Interviewer: The target comes from the hyphally-regulated cell wall protein N-terminal domain-containing protein of Saprochaete ingens: MKFFALASAFFALAQAEIQPSKSVQLSFTSTHERFVNRPLSSGSPANAIGFYPDSSTLFVGYQLPDGRIRVGGVDTWLTINSAKQLAVVSAQTTGPANFDVTSEGNLVFNGSDTFSILNESGNWIVYTSDATFPATAYIGPSVKIAVHYY

The starting design is a 64-residue minibinder: DEELEKLLKEMSKADKKLRKAMREYVKDMKNKGGDPKVSKKFFKRLRKMGRLYDKYDELLEKQQ

A model of the two together, with the target as the first chain:
């Protein structure tokens, strides 16, 4: 009798309901005063994620338990685009990426919590750590991305 | 199908309100410092939008 009750409870736990998404905001964390605590937003037209000093908006997303981060609309996601940028795209263009978060609260992509940033017309655009850049690129320091839950 | 269309309309309205609150929040942080009423409204609408996305995902799972 008690073993069947324990097995039923264990089976029910294994089929537990999908946890709700978590609302998130992103910022740089860095040892460099210029970048520490700078909130991230997305730019037009590429929807690339970065620090945009003059932005009137803020990046917000909804992290699912599987590590996808929904950004807007029903099928718009945070991903890594073909240029290796952290970007907001429709799933039909580039599928969503899976992200993780370190115990310190830093964003992880592909096992790395470190990102590159480039200055593009005064904005600091986020790239994956494995991105390569031409010699003329204005490269900033490596950064981490702090995930803030609400 | 009708339930889904009604939910999508509700999500569209909530998204417009969230974007307005976001602009006010960003402006408040840049020009005035932190007014707790402005930030509270923004985060409340952010969480509401998250709940609507969860409801959308649940509805789609039911209609598989």
């Amino acid at each position: 009798m008690k073993f069947f009750a324990l097995a039923s409870a264990f089976f029910a736990l294994a089929q537990a309901e999908i946890q709700p998404s978590k609302s998130v905001q992103l910022s740089f964390t860095s040892t460099h005063e210029r970048f520490v605590n700078r909130p991230l937003s997305s730019g037009s037209p590429a929807n690339a994620i970065g620090f945009y000093p003059d932005s009137s908006t803020l990046f917000v997303g909804y992290q699912l338990p599987d590590g996808r981060i929904r950004v807007g609309g029903v099928d718009t996601w945070l991903t890594i685009n073909s240029a290796k940028q952290l970007a907001v795209v429709s799933a039909q263009t580039t599928g969503p990426a899976n992200f993780d978060v370190t115990s310190e609260g830093n964003l992880v992509f592909n096992g790395s919590d470190t990102f590159s940033i480039l200055n593009e017309s005064g904005n600091w655009i986020v790239y994956t750590s494995d991105a390569t850049f031409p010699a003329t690129a204005y490269i900033g320091p490596s950064v981490k991305i702090a995930v803030h839950y609400y | 199908d009708e339930e889904l269309e009604k939910l999508l309309k509700e999500m569209s309205k909530a998204d417009k309100k969230l974007r307005k609150a976001m602009r006010e929040y960003v402006k408040d942080m840049k020009n005035k410092g932190g007014d707790p009423k402005v930030s509270k409204k923004f985060f409340k609408r952010l969480r509401k939008m998250g709940r609507l996305y969860d409801k959308y995902d649940e509805l789609l799972e039911k209609q598989q």

Where do they meet?

Designer: The binder's first helix lies against the target loop from S55 to L58. Its second crosses target strand residues V60, Y62 and R70, reaching loops at P20, V74 and Y150. All structures and binding effects here are computed by a model, not measured.

Interviewer: What does the binder edit R47K do?

Designer: Predicted binding is about the same, so the starting design remains the parent sequence, the best so far. Arginine rests against target Y150, while lysine keeps the charge but only grazes that ring.

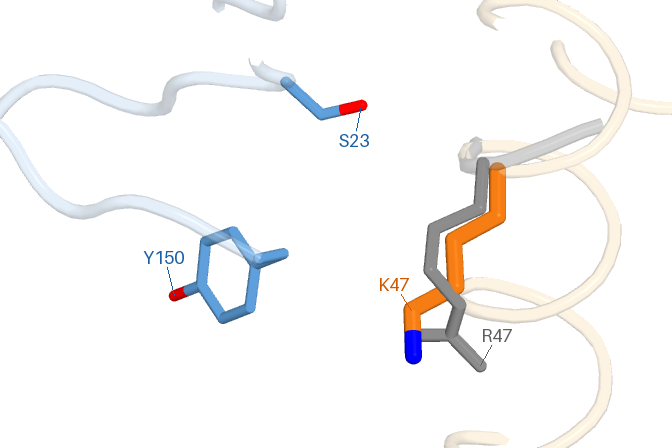
R47K near target S23 and Y150, with the old side chain gray, the new one orange and target residues blue. Throughout, dashed lines are the polar contacts of just the one model drawn; some don't hold up in repeat predictions, and the text doesn't count them.

Interviewer: And V26G+Y53F?

Designer: The pair underperforms in silico. Glycine gives up valine's packing against target S56, T57 and L58. Phenylalanine still meets target Y62 and R70 but lacks the hydroxyl for a hydrogen bond to the G73 backbone. Either loss could matter.

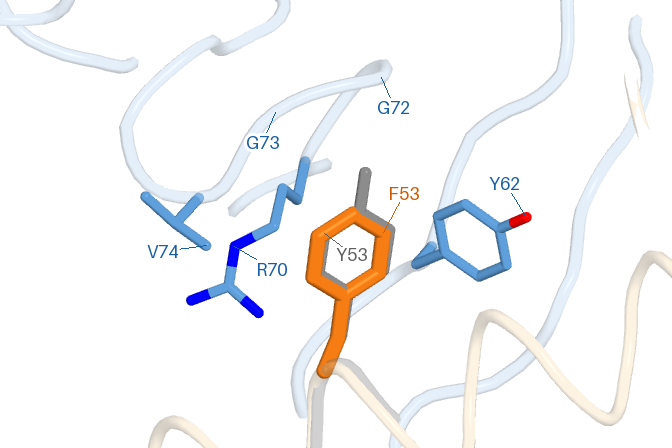
Y53F with target Y62, R70 and G73.

Interviewer: What about Y25W, in the first helix?

Designer: It is predicted to bind much more weakly. Both rings touch target L58, but the backbone hydrogen bond from binder L46 to target Y62 disappears. The bulkier indole may disturb how the helices sit.

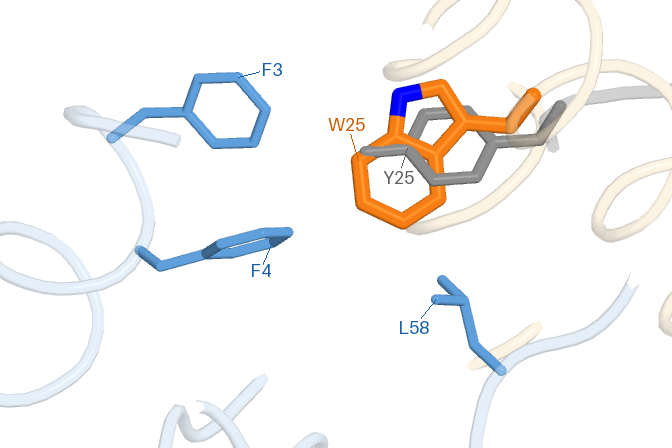
Y25W with target F3, F4 and L58.

Interviewer: How does R23W+D57Y fare?

Designer: The calculation strongly disfavors it and yields no reliable placement. In the parent sequence, R23 only brushes target S56, while D57 forms a salt bridge with target R70. Removing that acid is a plausible cost, though the tryptophan may contribute.

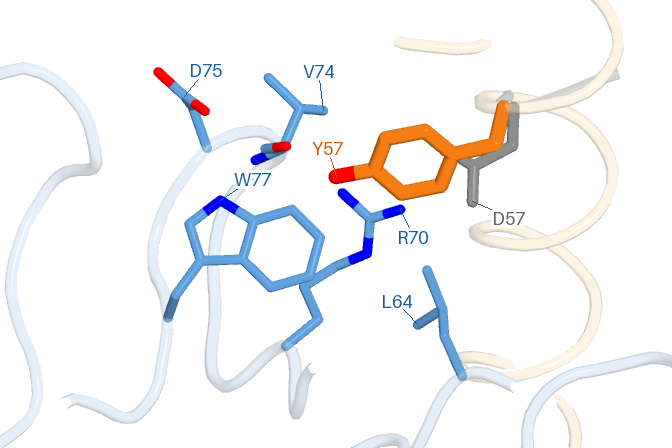
D57Y overlaid on the parent pose, near target L64, R70 and V74.

Interviewer: What happens with K30G+Y56L?

Designer: It is predicted to diminish binding sharply. Leucine preserves the contact with target V74, but glycine loses lysine's hydrogen bond to the target S55 backbone and may loosen the first helix. Binder L46 also loses its bond to target Y62.

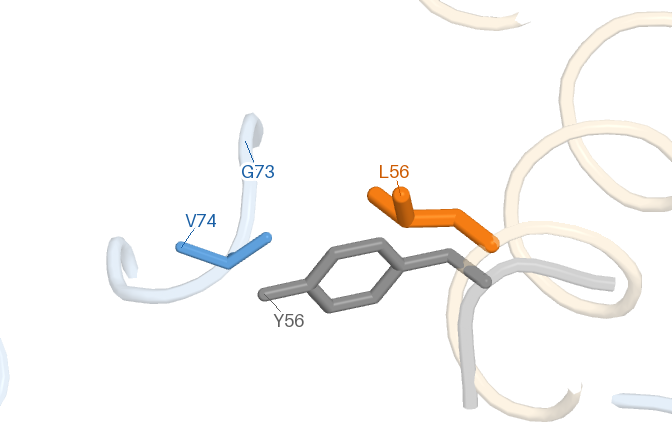
Y56L beside target G73 and V74.

Interviewer: And M22T+F43L?

Designer: This trial is disfavored by the calculation. Methionine spans target T57, L58 and V60, whereas the shorter threonine reaches only L58. Position 43 still meets target Y150. Elsewhere, binder M29 and V38 gain contacts, but L46 loses target Y62 and R47 loses Y150.

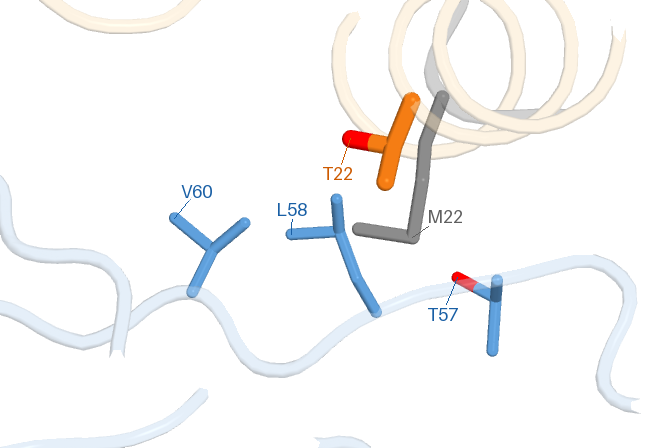
M22T with target T57, L58 and V60.

Interviewer: What comes of Y25F+Y53D?

Designer: It underperforms badly in silico, with no trustworthy pose. Position 25, formerly against target L58, loses only a hydroxyl. Position 53 loses the whole ring that covered target Y62, R70, G72 and G73, which seems the likelier cause.

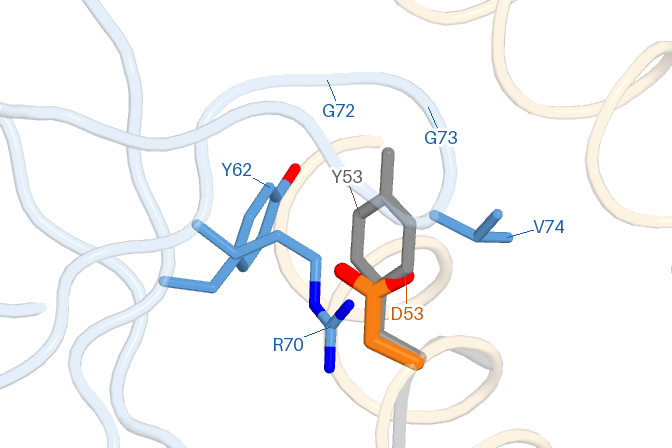
Y53D overlaid on the parent pose, near target Y62, R70 and G73.

Interviewer: How about L46F+Y53N?

Designer: Predicted binding is far weaker, and the placement is uncertain. Asparagine cannot supply tyrosine's broad surface, and phenylalanine may crowd the space leucine occupies among target S23, V60, Y62 and Y150. The trial cannot separate these effects.

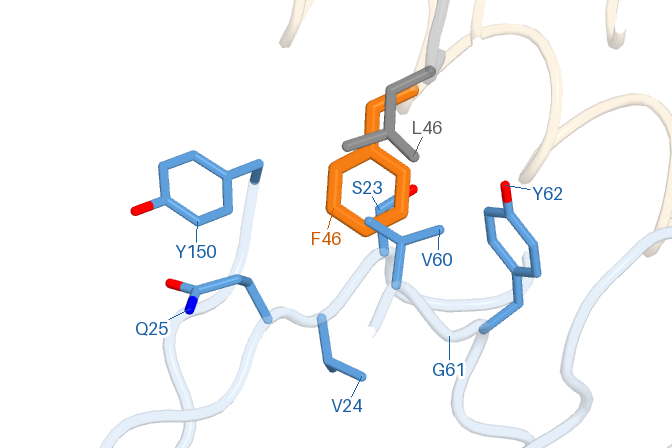
L46F among target S23, V60, Y62 and Y150.

Interviewer: And L46I?

Designer: It is predicted to bind more tightly and becomes the parent sequence. Isoleucine retains target V60, Y62 and Y150, including the backbone hydrogen bond to Y62, but leaves S23. Binder R47 also eases away from Y150. The branched shape may fit better, though the contacts don't explain the gain.

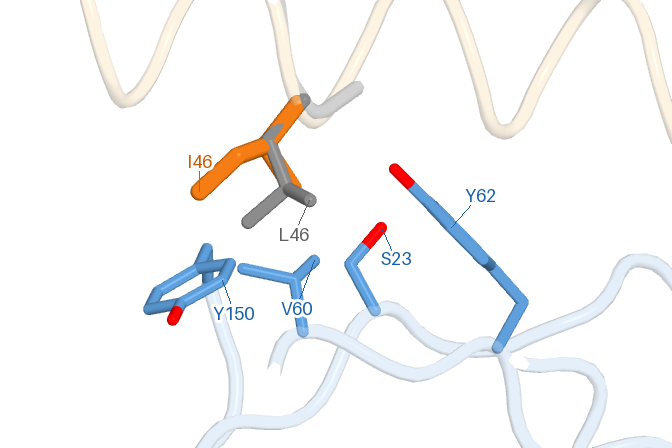
L46I among target S23, V60, Y62 and Y150.

Interviewer: What does L18F+F42L do?

Designer: It is heavily disfavored by the calculation, leaving no dependable pose. Binder L18 only skims target Y62 beforehand, while F42 lies against the hydrophobic patch around target V60. A smaller leucine may fill that space poorly.

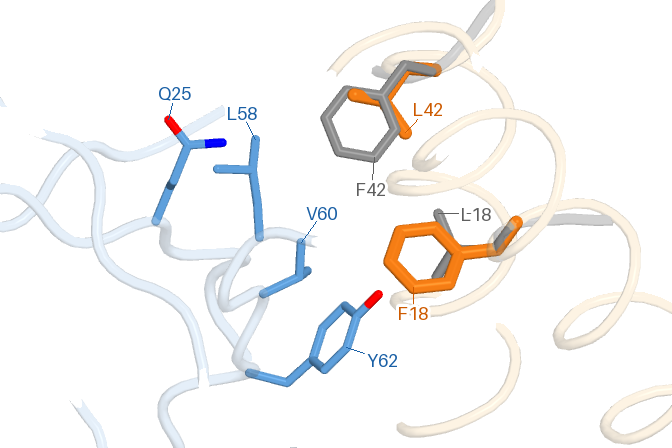
F42L and L18F overlaid on the parent pose, near target L58, V60 and Y62.

Interviewer: What about E58A?

Designer: The calculation is essentially indifferent, so the edit is not kept. Neither side chain makes lasting contact with the target. Binder K30 loses a hydrogen bond to the backbone of target D54, apparently at little cost.

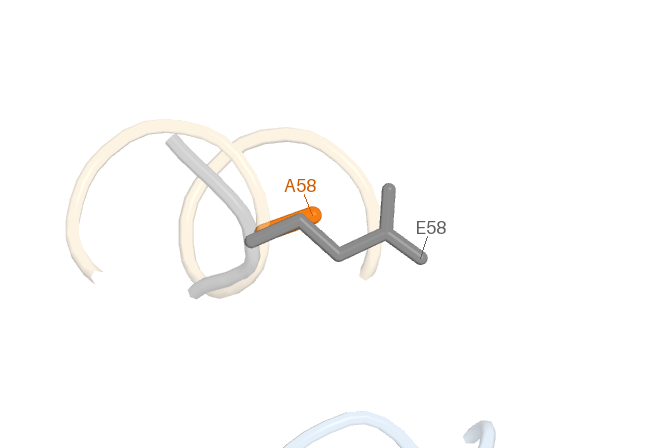
E58A on the binder, with no target residue close enough to draw.

Interviewer: And M22N+R47L?

Designer: The pair is predicted to boost binding, and both edits join L46I in the parent sequence. Asparagine keeps target T57 and trades methionine's packing against L58 and V60 for a hydrogen bond to the L58 backbone. Position 47 only grazes target S23 and Y150 before and after, and binder K30 loses its bond to target D54. An amide pairing with the loop backbone could explain the gain, but neither edit is tested alone.

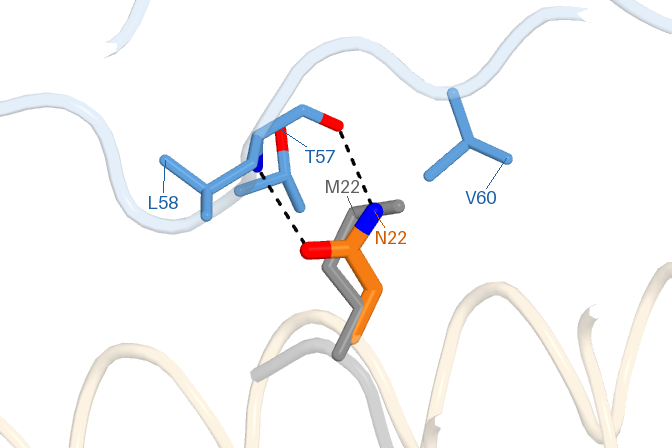
M22N with target T57, L58 and V60.

Interviewer: How does L59V fare?

Designer: It performs about equally in silico and is not carried forward. Near the end of the second helix, neither leucine nor valine consistently reaches the target.

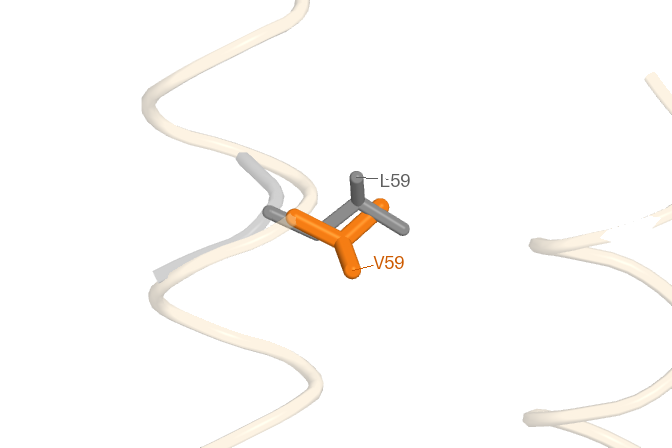
L59V on the binder, with no target residue within drawing range.

Interviewer: What about M11L+D54N?

Designer: Predicted binding hardly changes, and the parent sequence stands. Leucine retains little of methionine's contact with target V74. Asparagine reproduces aspartate's packing against target P20 and its hydrogen bonding to S21, suggesting that the charge is dispensable here.

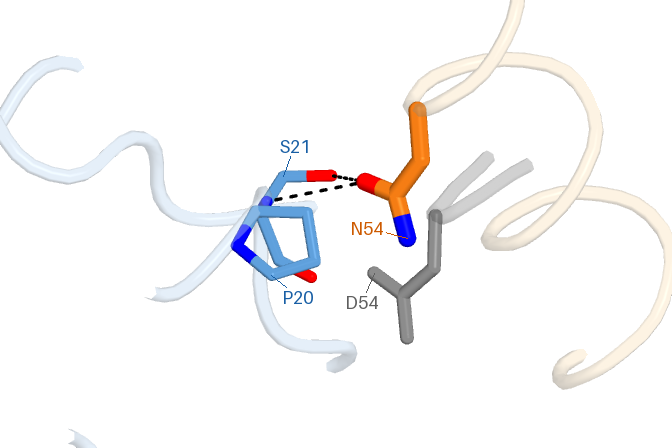
Binder D54N beside target P20 and S21.

Interviewer: And Y53W+D57E?

Designer: This variant is predicted to bind more weakly. Tryptophan adds contact with target V74 but loses the hydrogen bond to the G73 backbone. Glutamate keeps the salt bridge to target R70 and reaches L64. The binder shifts, with its L47 meeting target Y150, so the larger residues may gain contact at the expense of fit.

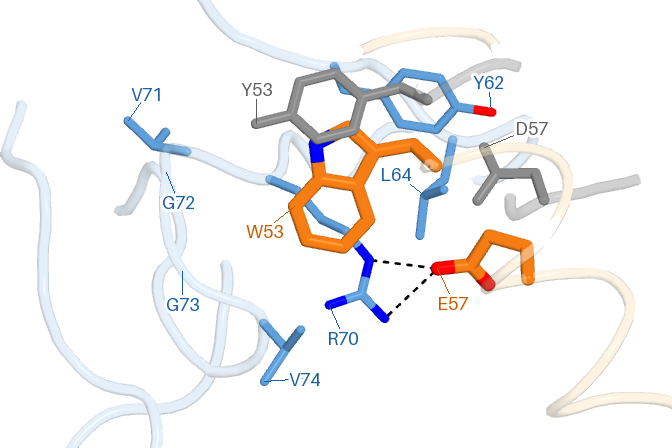
Y53W and D57E with target Y62, L64, R70, G73 and V74.

Interviewer: What happens with R23K+F42I?

Designer: It underperforms in silico by a wide margin. Lysine keeps arginine's contact with target T57 and adds S56, but isoleucine loses phenylalanine's hold on V60. The pose moves, bringing binder D15 against target G72. I suspect the missing ring, although F42 never changes alone.

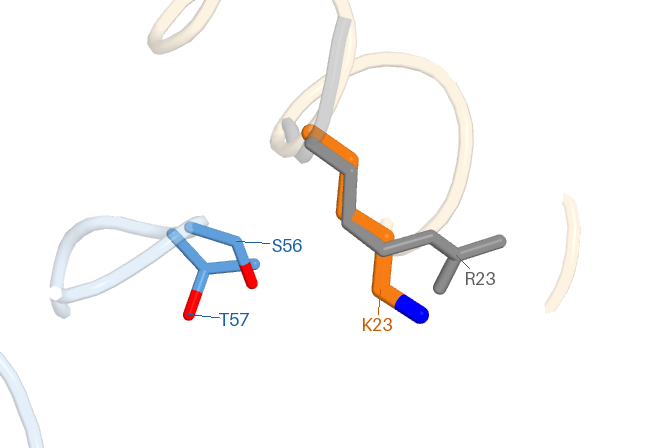
R23K beside target S56 and T57.

Interviewer: What does E58A do in the current parent sequence?

Designer: It is again neutral in the calculation and is left out. Glutamate and alanine both lack a stable target partner, so this charge seems to matter little.

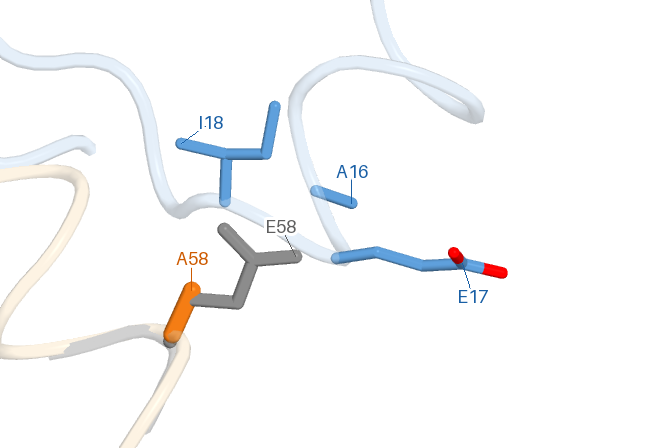
E58A with target A16, E17 and I18.

Interviewer: How about G50T+D54W?

Designer: Together they are predicted to diminish binding. Where glycine only skims the target, threonine hydrogen bonds to S23 and touches Y62. Tryptophan swaps target P20 for Q19 and keeps the bond to the S21 backbone, but loses the one to its side chain. Binder Y56 gains target R70. The lost bond or added bulk may outweigh the new contacts.

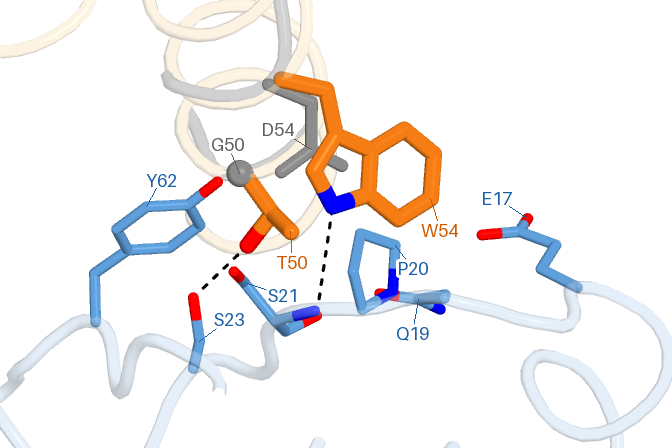
D54W and G50T near target Q19, P20, S21, S23 and Y62, with the old binder overlaid on the new pose.

Interviewer: And L18F+R23Y?

Designer: The calculation puts it about level with the parent sequence, which stays. Position 18 goes from brushing target Y62 to resting on V60, and position 23 moves from target T57 to S56. Tolerance of L18F here points toward F42L as the earlier problem, though the background differs.

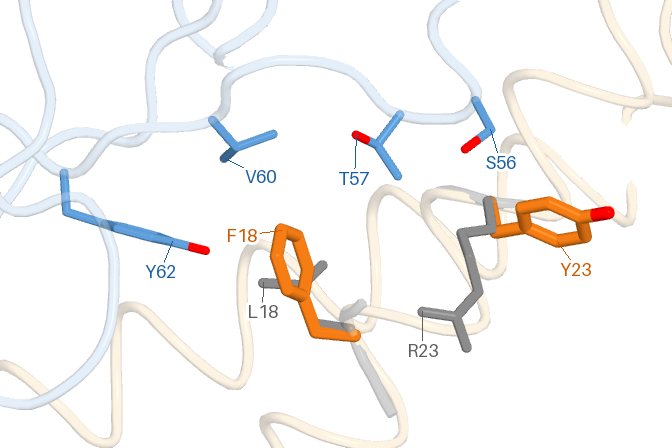
R23Y and L18F with target S56, T57, V60 and Y62.

Interviewer: Which design is best overall?

Designer: The one carrying M22N+L46I+R47L, which is predicted to bind far more tightly than the start, with a confidently modelled interface: DEELEKLLKEMSKADKKLRKANREYVKDMKNKGGDPKVSKKFFKRILKMGRLYDKYDELLEKQQ

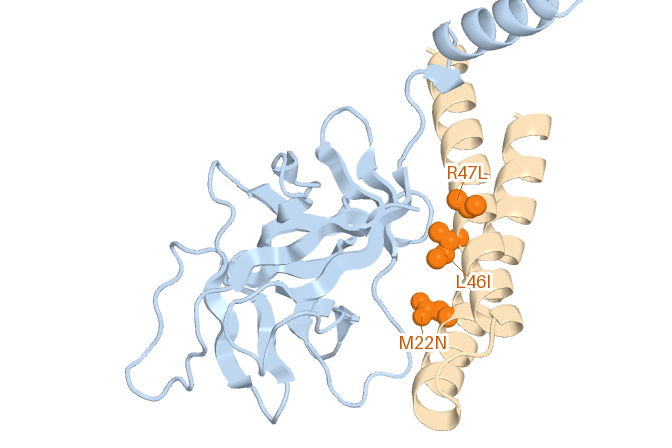
The final complex, with the target pale blue, the binder pale orange and side chains that differ from the start as orange spheres.

Interviewer: What does this target want from a binder?

Designer: The predictions favor a hydrophobic center, with binder F42, F43, I46 and M49 covering target V60, Y62 and Y150, and isoleucine preferred over leucine at 46. Tyrosine at binder position 53 supplies both a ring against target Y62 and R70 and a hydroxyl for the G73 backbone. Around these, they favor an acid at 57 for target R70 and a small hydrogen-bonding residue at 54 for target S21. Along the target's S55 to L58 loop, binder Y25 and V26 provide packing, while N22 and K30 bond to the backbone.

They argue against replacing F42 or Y53, putting glycine at 26 or 30, or placing tryptophan at 25 or 54. Except for Y25W, those warnings come from paired edits, so each position's share is an inference.